The target is an HNH endonuclease, and the sequence shown may be one domain of it. The binder is a nanobody, a single antibody domain that meets its target mainly through three loops, CDR1, CDR2 and CDR3. Residues are numbered sequentially along each chain.

Target sequence: MAKNEYGEKLDSNGYAPSILSKSPACLICGRYRTARHEVFFGPYRDKSKRLGLWANLCPWCHQNGVTAVHTNREADLRLKKWAQKKAMEYYGWPEARFIQEFGRLYL

Starting binder sequence: QVQLQESGGGLVQAGGSLRLSCAVSGITSNRYTVYWYRQAPGKQRELVAIIFSNGDTLYADSAKGRFTISRDNTKNTVYLQMDNLKPEDTAVYYCNAPIRRGEYWGQGTQVTVSS

Nothing here has been measured in a laboratory: the structures are modelled, and each effect is judged by how far a structure prediction model trusts the interface.

In the starting model, the binder covers a target loop running from L20 to R31 and a helix carrying R78, L79, W82, K85 and K86. F52 in CDR2 lies against target L27, I28, L79 and W82. Nearby, D56 forms a salt bridge with target K86 and a hydrogen bond with target W82. T33 in CDR1 hydrogen-bonds to the target loop and rests on I28, while P98 in CDR3 touches I28 from another part of the binder. CDR3 also brings R101 close to target R31, where two positive charges face each other.

### Trial 1: R31S and P98F

Binder R31, in CDR1, pairs backbone to backbone with target G30, and its side chain reaches target Y32. P98, in CDR3, touches target I28. What happens if R31S shortens the first while P98F enlarges the second?

The predicted effect is negative, so the starting design carries on. S31 keeps the backbone pairing but loses Y32, while F98 gains T67 beside I28. The lost arginine contacts may outweigh the added aromatic surface, though the pair cannot be separated.

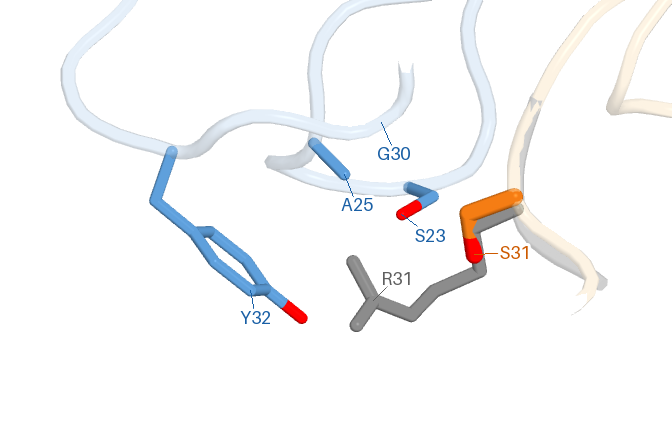
Close-up of R31S with target residues S23, A25, G30 and Y32; the old side chain is gray, the new one orange and the target's residues blue. Here and below, any dashes link polar atoms that lie close in one sampled model; some don't hold up in repeat predictions, and the text doesn't count them.

### Trial 2: R31K and S53W

R31K keeps the positive charge at the same CDR1 position. In CDR2, S53 makes a hydrogen bond to the backbone of target L27, and S53W replaces it with a large aromatic. Does more surface over the target loop help?

This version is a poorer predicted binder, and the best design so far is unchanged. W53 does spread over A25, C26, L27, I28 and G30, but binder Y32 loses C29, N54 loses its bond to L20, and R100 loses its backbone pairing with C29. The bulky newcomer perhaps costs its neighbors their places.

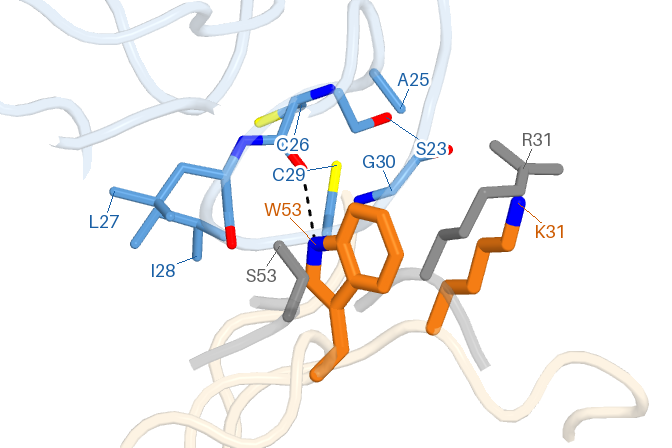
Close-up of S53W and R31K with target residues S23, A25, C26, L27, I28, C29 and G30.

### Trial 3: T33N and D56F

T33 rests on target I28 and hydrogen-bonds to the loop there. D56 has its salt bridge to K86 and its bond to W82. Can T33N and D56F, a polar swap and an aromatic one, preserve this arrangement?

The model predicts a large loss, and neither mutation is kept. It finds no trustworthy placement for the new complex, so there are no new contacts to read. Phenylalanine cannot replace the negative charge facing K86, which is a plausible part of the problem, but T33N may contribute too.

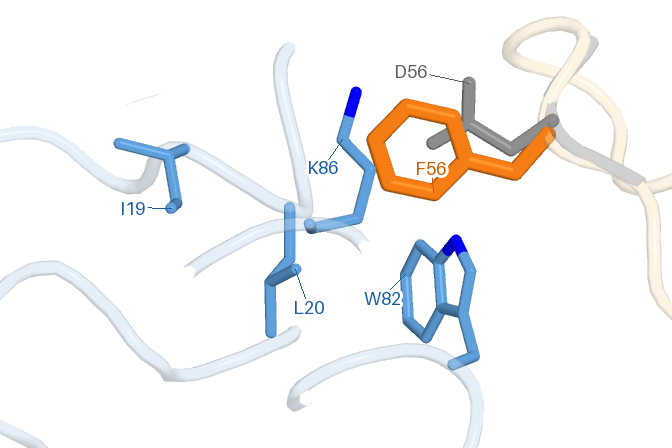
Close-up of D56F, laid onto the earlier design's pose, with target residues I19, L20, W82 and K86.

### Trial 4: F52W and R100N

F52 already lies on target L27, I28, L79 and W82. R100, in CDR3, pairs through its backbone with target C29 and rests on target R31. What if F52W offers a broader aromatic while R100N removes a positive charge?

There is a predicted gain, and both mutations are carried forward. W52 keeps all four of the old contacts and adds R78, whereas N100 only grazes C29 and R31. The wider ring system probably suits this patch, and easing the charge near R31 may also help; the trial does not divide the credit.

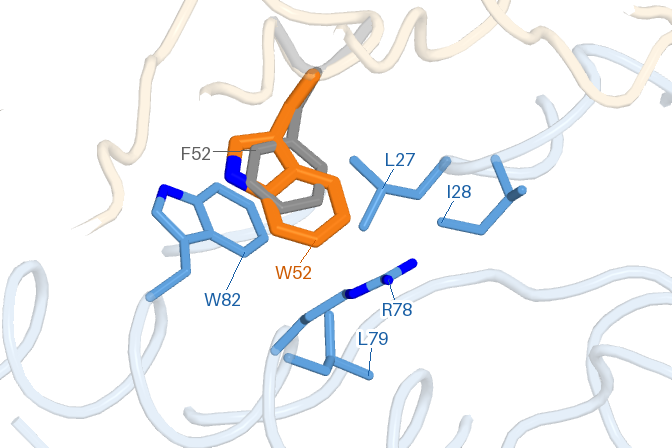
Close-up of F52W with target residues L27, I28, R78, L79 and W82.

### Trial 5: W52L and I99T

W52 now spans L27, I28, R78, L79 and W82 on the target. I99, in CDR3, makes only slight contact with C29. Would W52L do the same work with a smaller greasy side chain, alongside the more polar I99T?

The predicted effect is strongly negative, and the best design so far stays as it was. The model no longer places the binder with confidence. Leucine is hydrophobic but lacks tryptophan's breadth and aromaticity, a likely weakness here, although I99T changes at the same time.

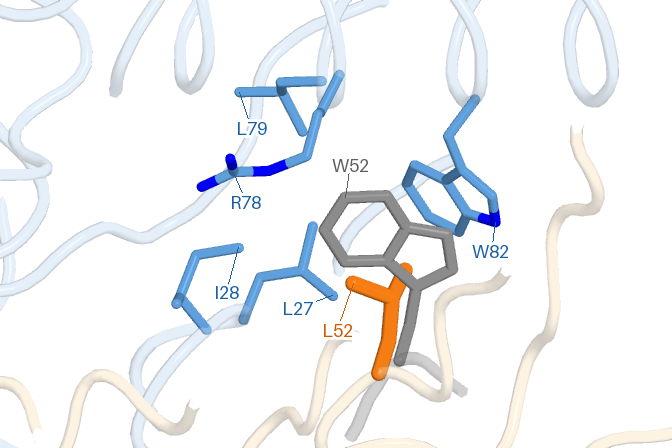
Close-up of W52L with target residues L27, I28, R78, L79 and W82.

### Trial 6: R31T and W52D

R31T trims the arginine that pairs with target G30 and touches target Y32. W52D puts a small, charged side chain where the broad tryptophan lies. Can the site tolerate both?

As a predicted binder this is far poorer, and both mutations are dropped. The interface is not confidently modelled. Aspartate offers little to a patch containing L27, I28, L79 and W82, which probably matters, but R31T shares the trial.

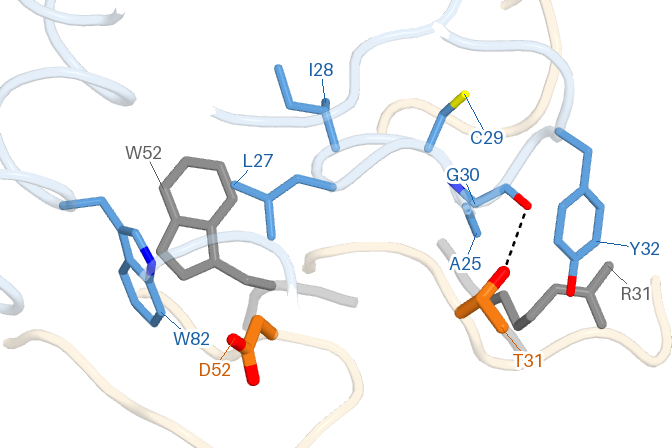
Close-up of W52D and R31T with target residues A25, L27, I28, C29, G30, Y32 and W82.

### Trial 7: T33H and E103R

T33 holds the target loop at L27 and I28. E103, in CDR3, comes only lightly near target T67. What do a larger ring at T33H and a reversed charge at E103R do?

A large predicted loss follows, leaving the best design so far in place. With no dependable pose, the fate of each contact is unknown. Histidine's extra size may be awkward where threonine fits, but E103R could equally be involved.

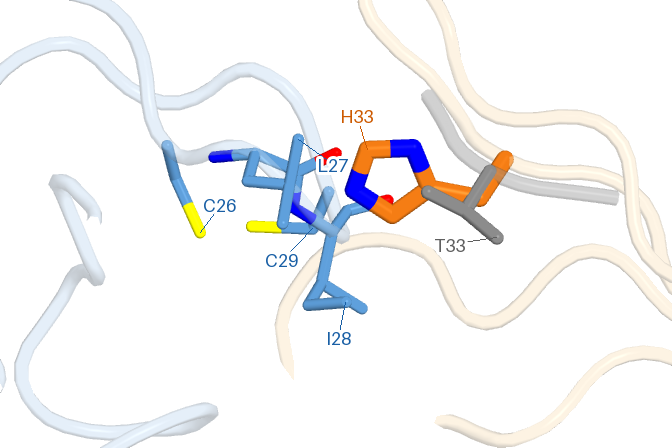
Close-up of T33H, laid onto the earlier design's pose, with target residues C26, L27, I28 and C29.

### Trial 8: Y32N and W52Q

Binder Y32 rests on target C29, and W52 covers its usual patch. Y32N and W52Q make both positions polar without adding charge. Is losing the aromatic rings acceptable if no charge is introduced?

The predicted effect is negative by a wide margin, so neither mutation survives. The model cannot settle the complex. Glutamine is uncharged but still polar and narrow, a poor match for the patch beneath W52, though Y32N blurs the lesson.

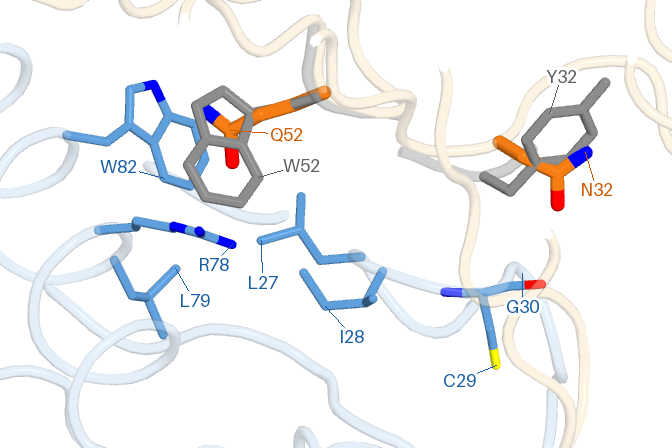
Close-up of W52Q and Y32N, laid onto the earlier design's pose, with target residues L27, I28, C29, G30, R78, L79 and W82.

### Trial 9: W52D and P98F

W52D returns, now beside P98F. Before the change, W52 covers the patch from L27 to W82, and P98 touches I28. Could a larger aromatic in CDR3 make up for the one removed from CDR2?

It does not in the prediction: this is a much poorer predicted binder, and the best design so far stands. No reliable contacts emerge for either residue. The loss fits aspartate's poor match to a largely hydrophobic patch, with P98F as a possible second cause.

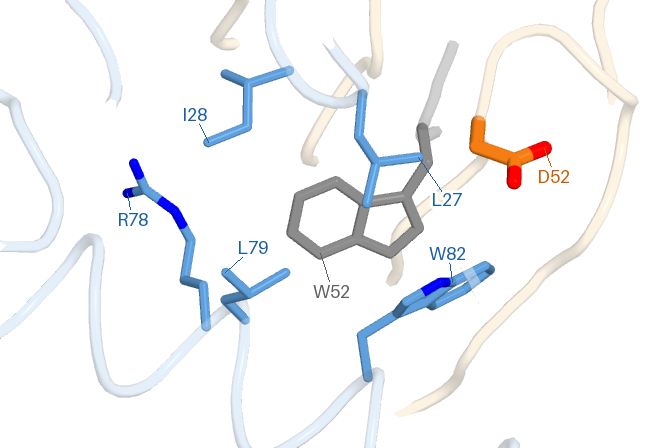
Close-up of W52D with target residues L27, I28, R78, L79 and W82.

### Trial 10: R31I and T33W

R31I removes the charge from the residue beside target G30 and Y32. T33W puts a large aromatic where threonine bonds to the loop and rests on I28. Does a second tryptophan near W52 strengthen the site?

There is a predicted loss, less severe than a collapse, and the design reverts. W33 touches L27, I28 and W82, but W52 gives up I28, R78 and L79, and I31 has no steady target contact. The two tryptophans probably compete for the same space.

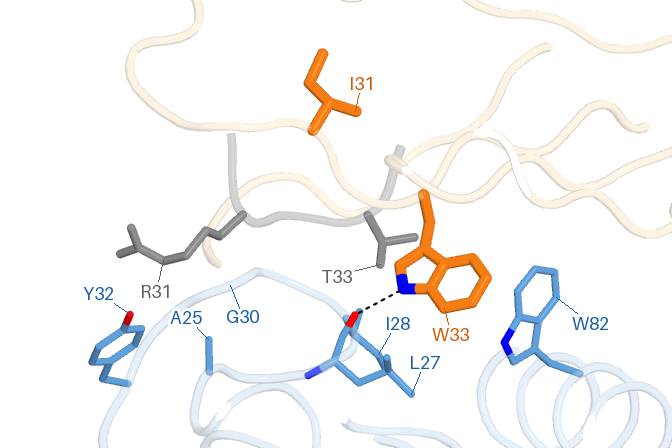
Close-up of T33W and R31I with target residues A25, L27, I28, G30, Y32 and W82.

### Trial 11: W52D and E103D

E103 barely reaches target T67, and E103D merely shortens it while keeping its charge. W52D again empties the CDR2 patch. With so mild a partner, how does the aspartate fare?

The predicted loss is large, and the pair is discarded. D52 keeps only W82, D103 rests on T67, and the whole pose shifts; S53 and N54 lose their hydrogen bonds to the target loop. The small charged side chain probably cannot hold the patch that tryptophan covers.

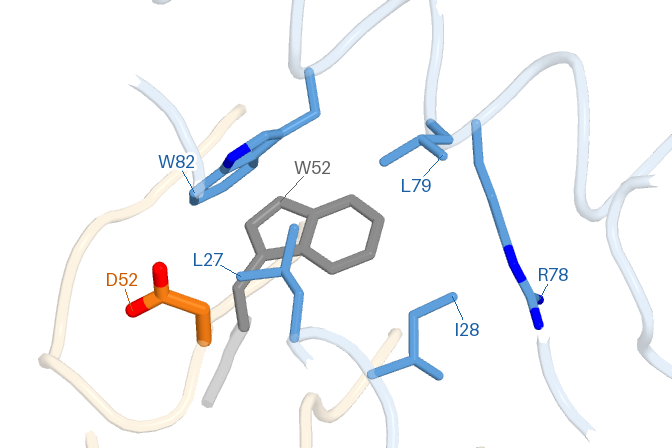
Close-up of W52D with target residues L27, I28, R78, L79 and W82.

### Trial 12: Y32L and S53F

Binder Y32 rests on target C29. S53 touches L27 and bonds to its backbone. What if Y32L gives up an aromatic in CDR1 while S53F adds one in CDR2?

This is a better predicted binder, and both mutations join the best design so far. F53 rests on C29 and G30 and pairs backbone to backbone with L27, while L32 has no steady target contact. Aromatic surface at 53 may compensate for what leaves 32, but the gain belongs to the pair.

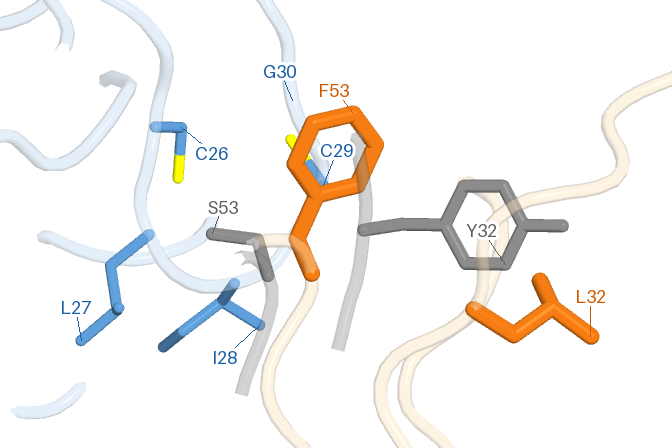
Close-up of S53F and Y32L with target residues C26, L27, I28, C29 and G30.

### Trial 13: W52D and E103D

The same pair is tried in the new background, where W52 touches L27, I28, L79 and W82, and E103 now rests on T67. Does F53 nearby make the aspartate tolerable?

The predicted effect is again strongly negative, and the design keeps W52 and E103. This time the model offers no confident arrangement at all. The added phenylalanine evidently does not rescue the pair, consistent with a need for broad aromatic surface at 52.

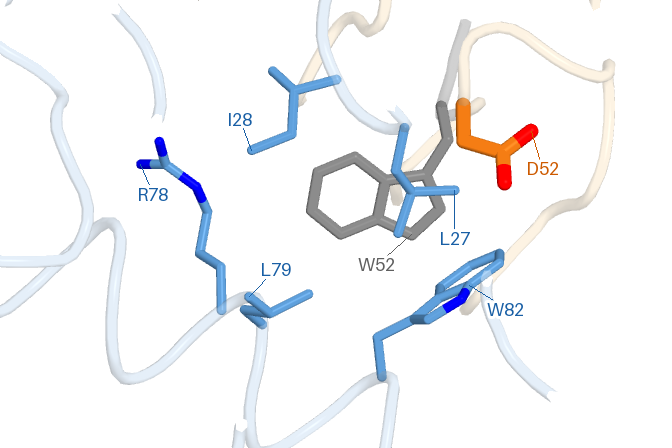
Close-up of W52D with target residues L27, I28, R78, L79 and W82.

### Trial 14: L58R and R101G

L58, in CDR2, lies against target K81, W82, K85 and L107. R101, in CDR3, covers W60 and pairs through its backbone with V66. What follows from adding a positive charge with L58R and removing a side chain with R101G?

A large predicted loss follows, and neither mutation is retained. The complex has no clear modelled placement. Arginine at 58 would face lysines of like charge, a likely penalty, while glycine at 101 gives up the side chain over W60.

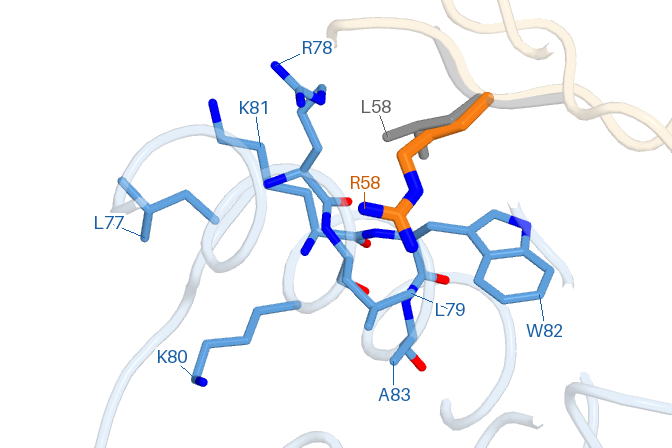
Close-up of L58R, laid onto the earlier design's pose, with target residues L77, R78, L79, K80, K81, W82 and A83.

### Trial 15: T33H and Y35H

T33 bonds to the backbone of I28 and rests on its side chain. Y35, also in CDR1, lies against target R78. Can histidine serve at both positions?

The pair makes a far poorer predicted binder, so both residues are restored. H33 still touches I28 but loses the hydrogen bond, H35 barely meets R78, and Y37 lets go of E74. Histidine's smaller ring at 35 may give R78 too little surface, though the joint change leaves this uncertain.

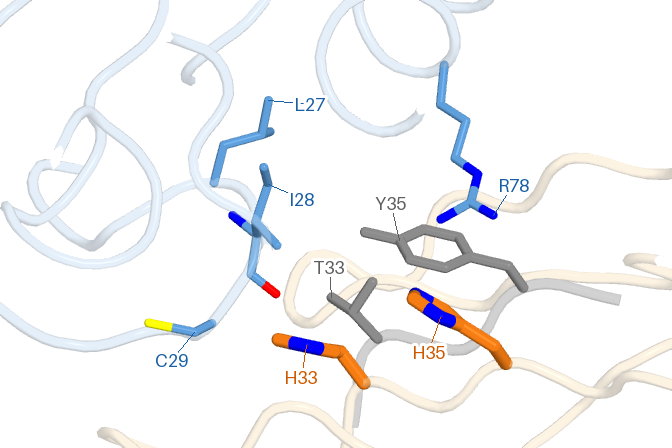
Close-up of T33H and Y35H with target residues L27, I28, C29 and R78.

### Trial 16: W52D and G102S

G102, in CDR3, passes close to target V66 and T67 with little contact. G102S adds a small polar side chain there, while W52D removes the tryptophan once more. Which way does the prediction move?

It moves sharply downward, and the best design so far is untouched. No trustworthy contacts remain to compare. Aspartate's mismatch with the hydrophobic patch is again the simplest explanation, but the effect of G102S alone is unknown.

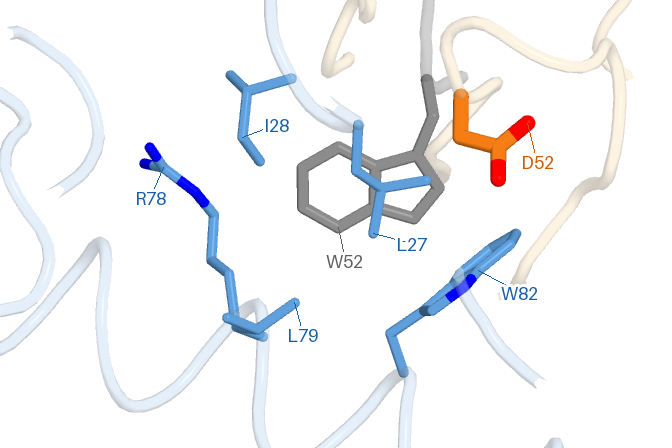
Close-up of W52D with target residues L27, I28, R78, L79 and W82.

### Trial 17: N54R and G102D

N54, in CDR2, only brushes target L20 and L27, and G102 lies lightly beside V66 and T67. N54R brings length and positive charge; G102D brings negative charge. Do these edge positions matter?

The predicted effect is essentially neutral, so the mutations are not adopted. R54 reaches S23, but W52 loses L79, F53 loses its backbone pairing with L27, and D56 loses its bond to W82. New and lost contacts may roughly offset each other.

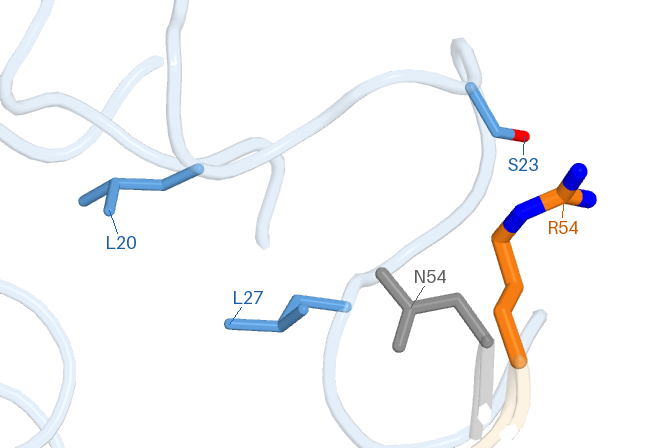
Close-up of N54R with target residues L20, S23 and L27.

### Trial 18: I50T and R101F

I50, in CDR2, lies against target R78, and R101 holds W60 and the backbone of V66. I50T makes the first smaller and more polar; R101F makes the second aromatic. Would ring against ring at W60 be an improvement?

The prediction says no, with a large loss, and both mutations are set aside. F101 touches W60 and R31 but loses the backbone pairing with V66, and T50 has no steady target contact. Threonine's smaller greasy surface may be part of the cost.

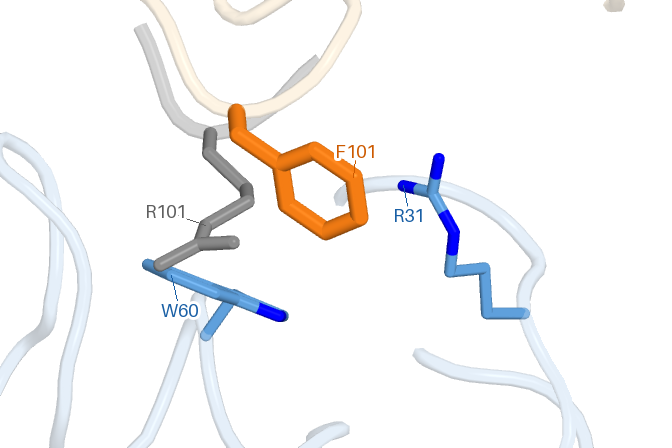
Close-up of R101F with target residues R31 and W60.

### Trial 19: Y35E and P98Y

Y35 lies on target R78, and P98 touches I28. Y35E offers a negative charge to that arginine, while P98Y enlarges the CDR3 contact. Does opposite charge beat an aromatic ring here?

The predicted effect is strongly negative, and the best design so far remains. The model gives no confident pose, so the contacts cannot explain the result. Charge attraction alone would have suggested otherwise, and either mutation could be responsible.

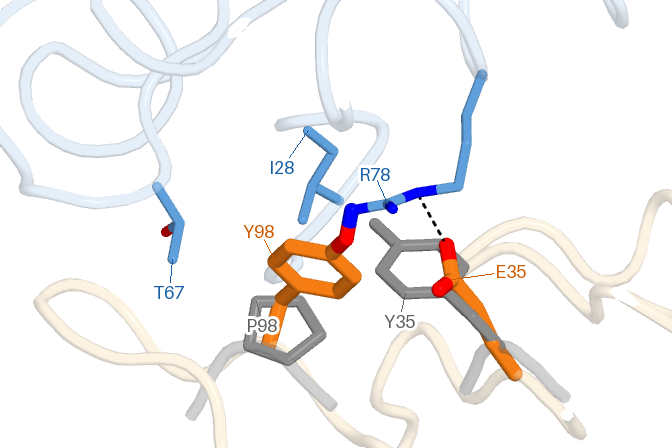
Close-up of P98Y and Y35E with target residues I28, T67 and R78.

### The overall best

The best design overall is the one reached in trial 12, carrying F52W, R100N, Y32L and S53F. It is a far better predicted binder than the starting design, and its interface is modelled with confidence.

Final binder sequence: QVQLQESGGGLVQAGGSLRLSCAVSGITSNRLTVYWYRQAPGKQRELVAIIWFNGDTLYADSAKGRFTISRDNTKNTVYLQMDNLKPEDTAVYYCNAPINRGEYWGQGTQVTVSS

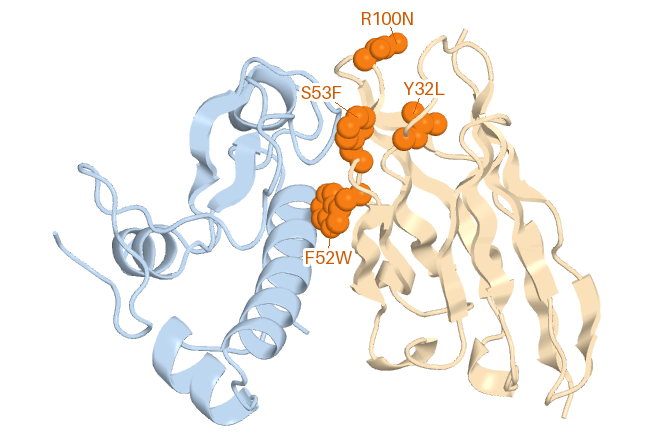
The whole final complex, with the target pale blue, the binder pale orange and the side chains that differ from the start as orange spheres.

### What this target wants from a binder

The predictions favor a broad aromatic at position 52, set against target L27, I28, L79 and W82. Tryptophan comes with a gain, while leucine, glutamine and aspartate all come with large losses. Each had a partner mutation, but aspartate fails beside several different ones, making this the firmest lesson.

At 53, phenylalanine appears in an improved pair and tryptophan in a worse one, so aromatic surface can help, but more bulk is not automatically better. At 33, the small, hydrogen-bonding threonine is the safest choice: asparagine, histidine and tryptophan all appear in losing pairs. Keeping D56 opposite K86 and W82 also looks sensible, as does a hydrophobic L58 rather than a positive charge near K81 and K85.

Around R78, the predictions favor keeping Y35 and I50; their tested replacements accompany large losses. In CDR3, R101 is worth keeping for W60 and V66, and P98 for I28, though none of these positions was tested alone. R100N and Y32L are compatible with improvement, without proof that either causes it. Positions 54 and 102 seem more forgiving in the one pair that changes both.

Above all, avoid placing small or polar side chains in the patch under W52, and do not judge a mutation by its own new contacts alone: several add surface while their neighbors lose hold.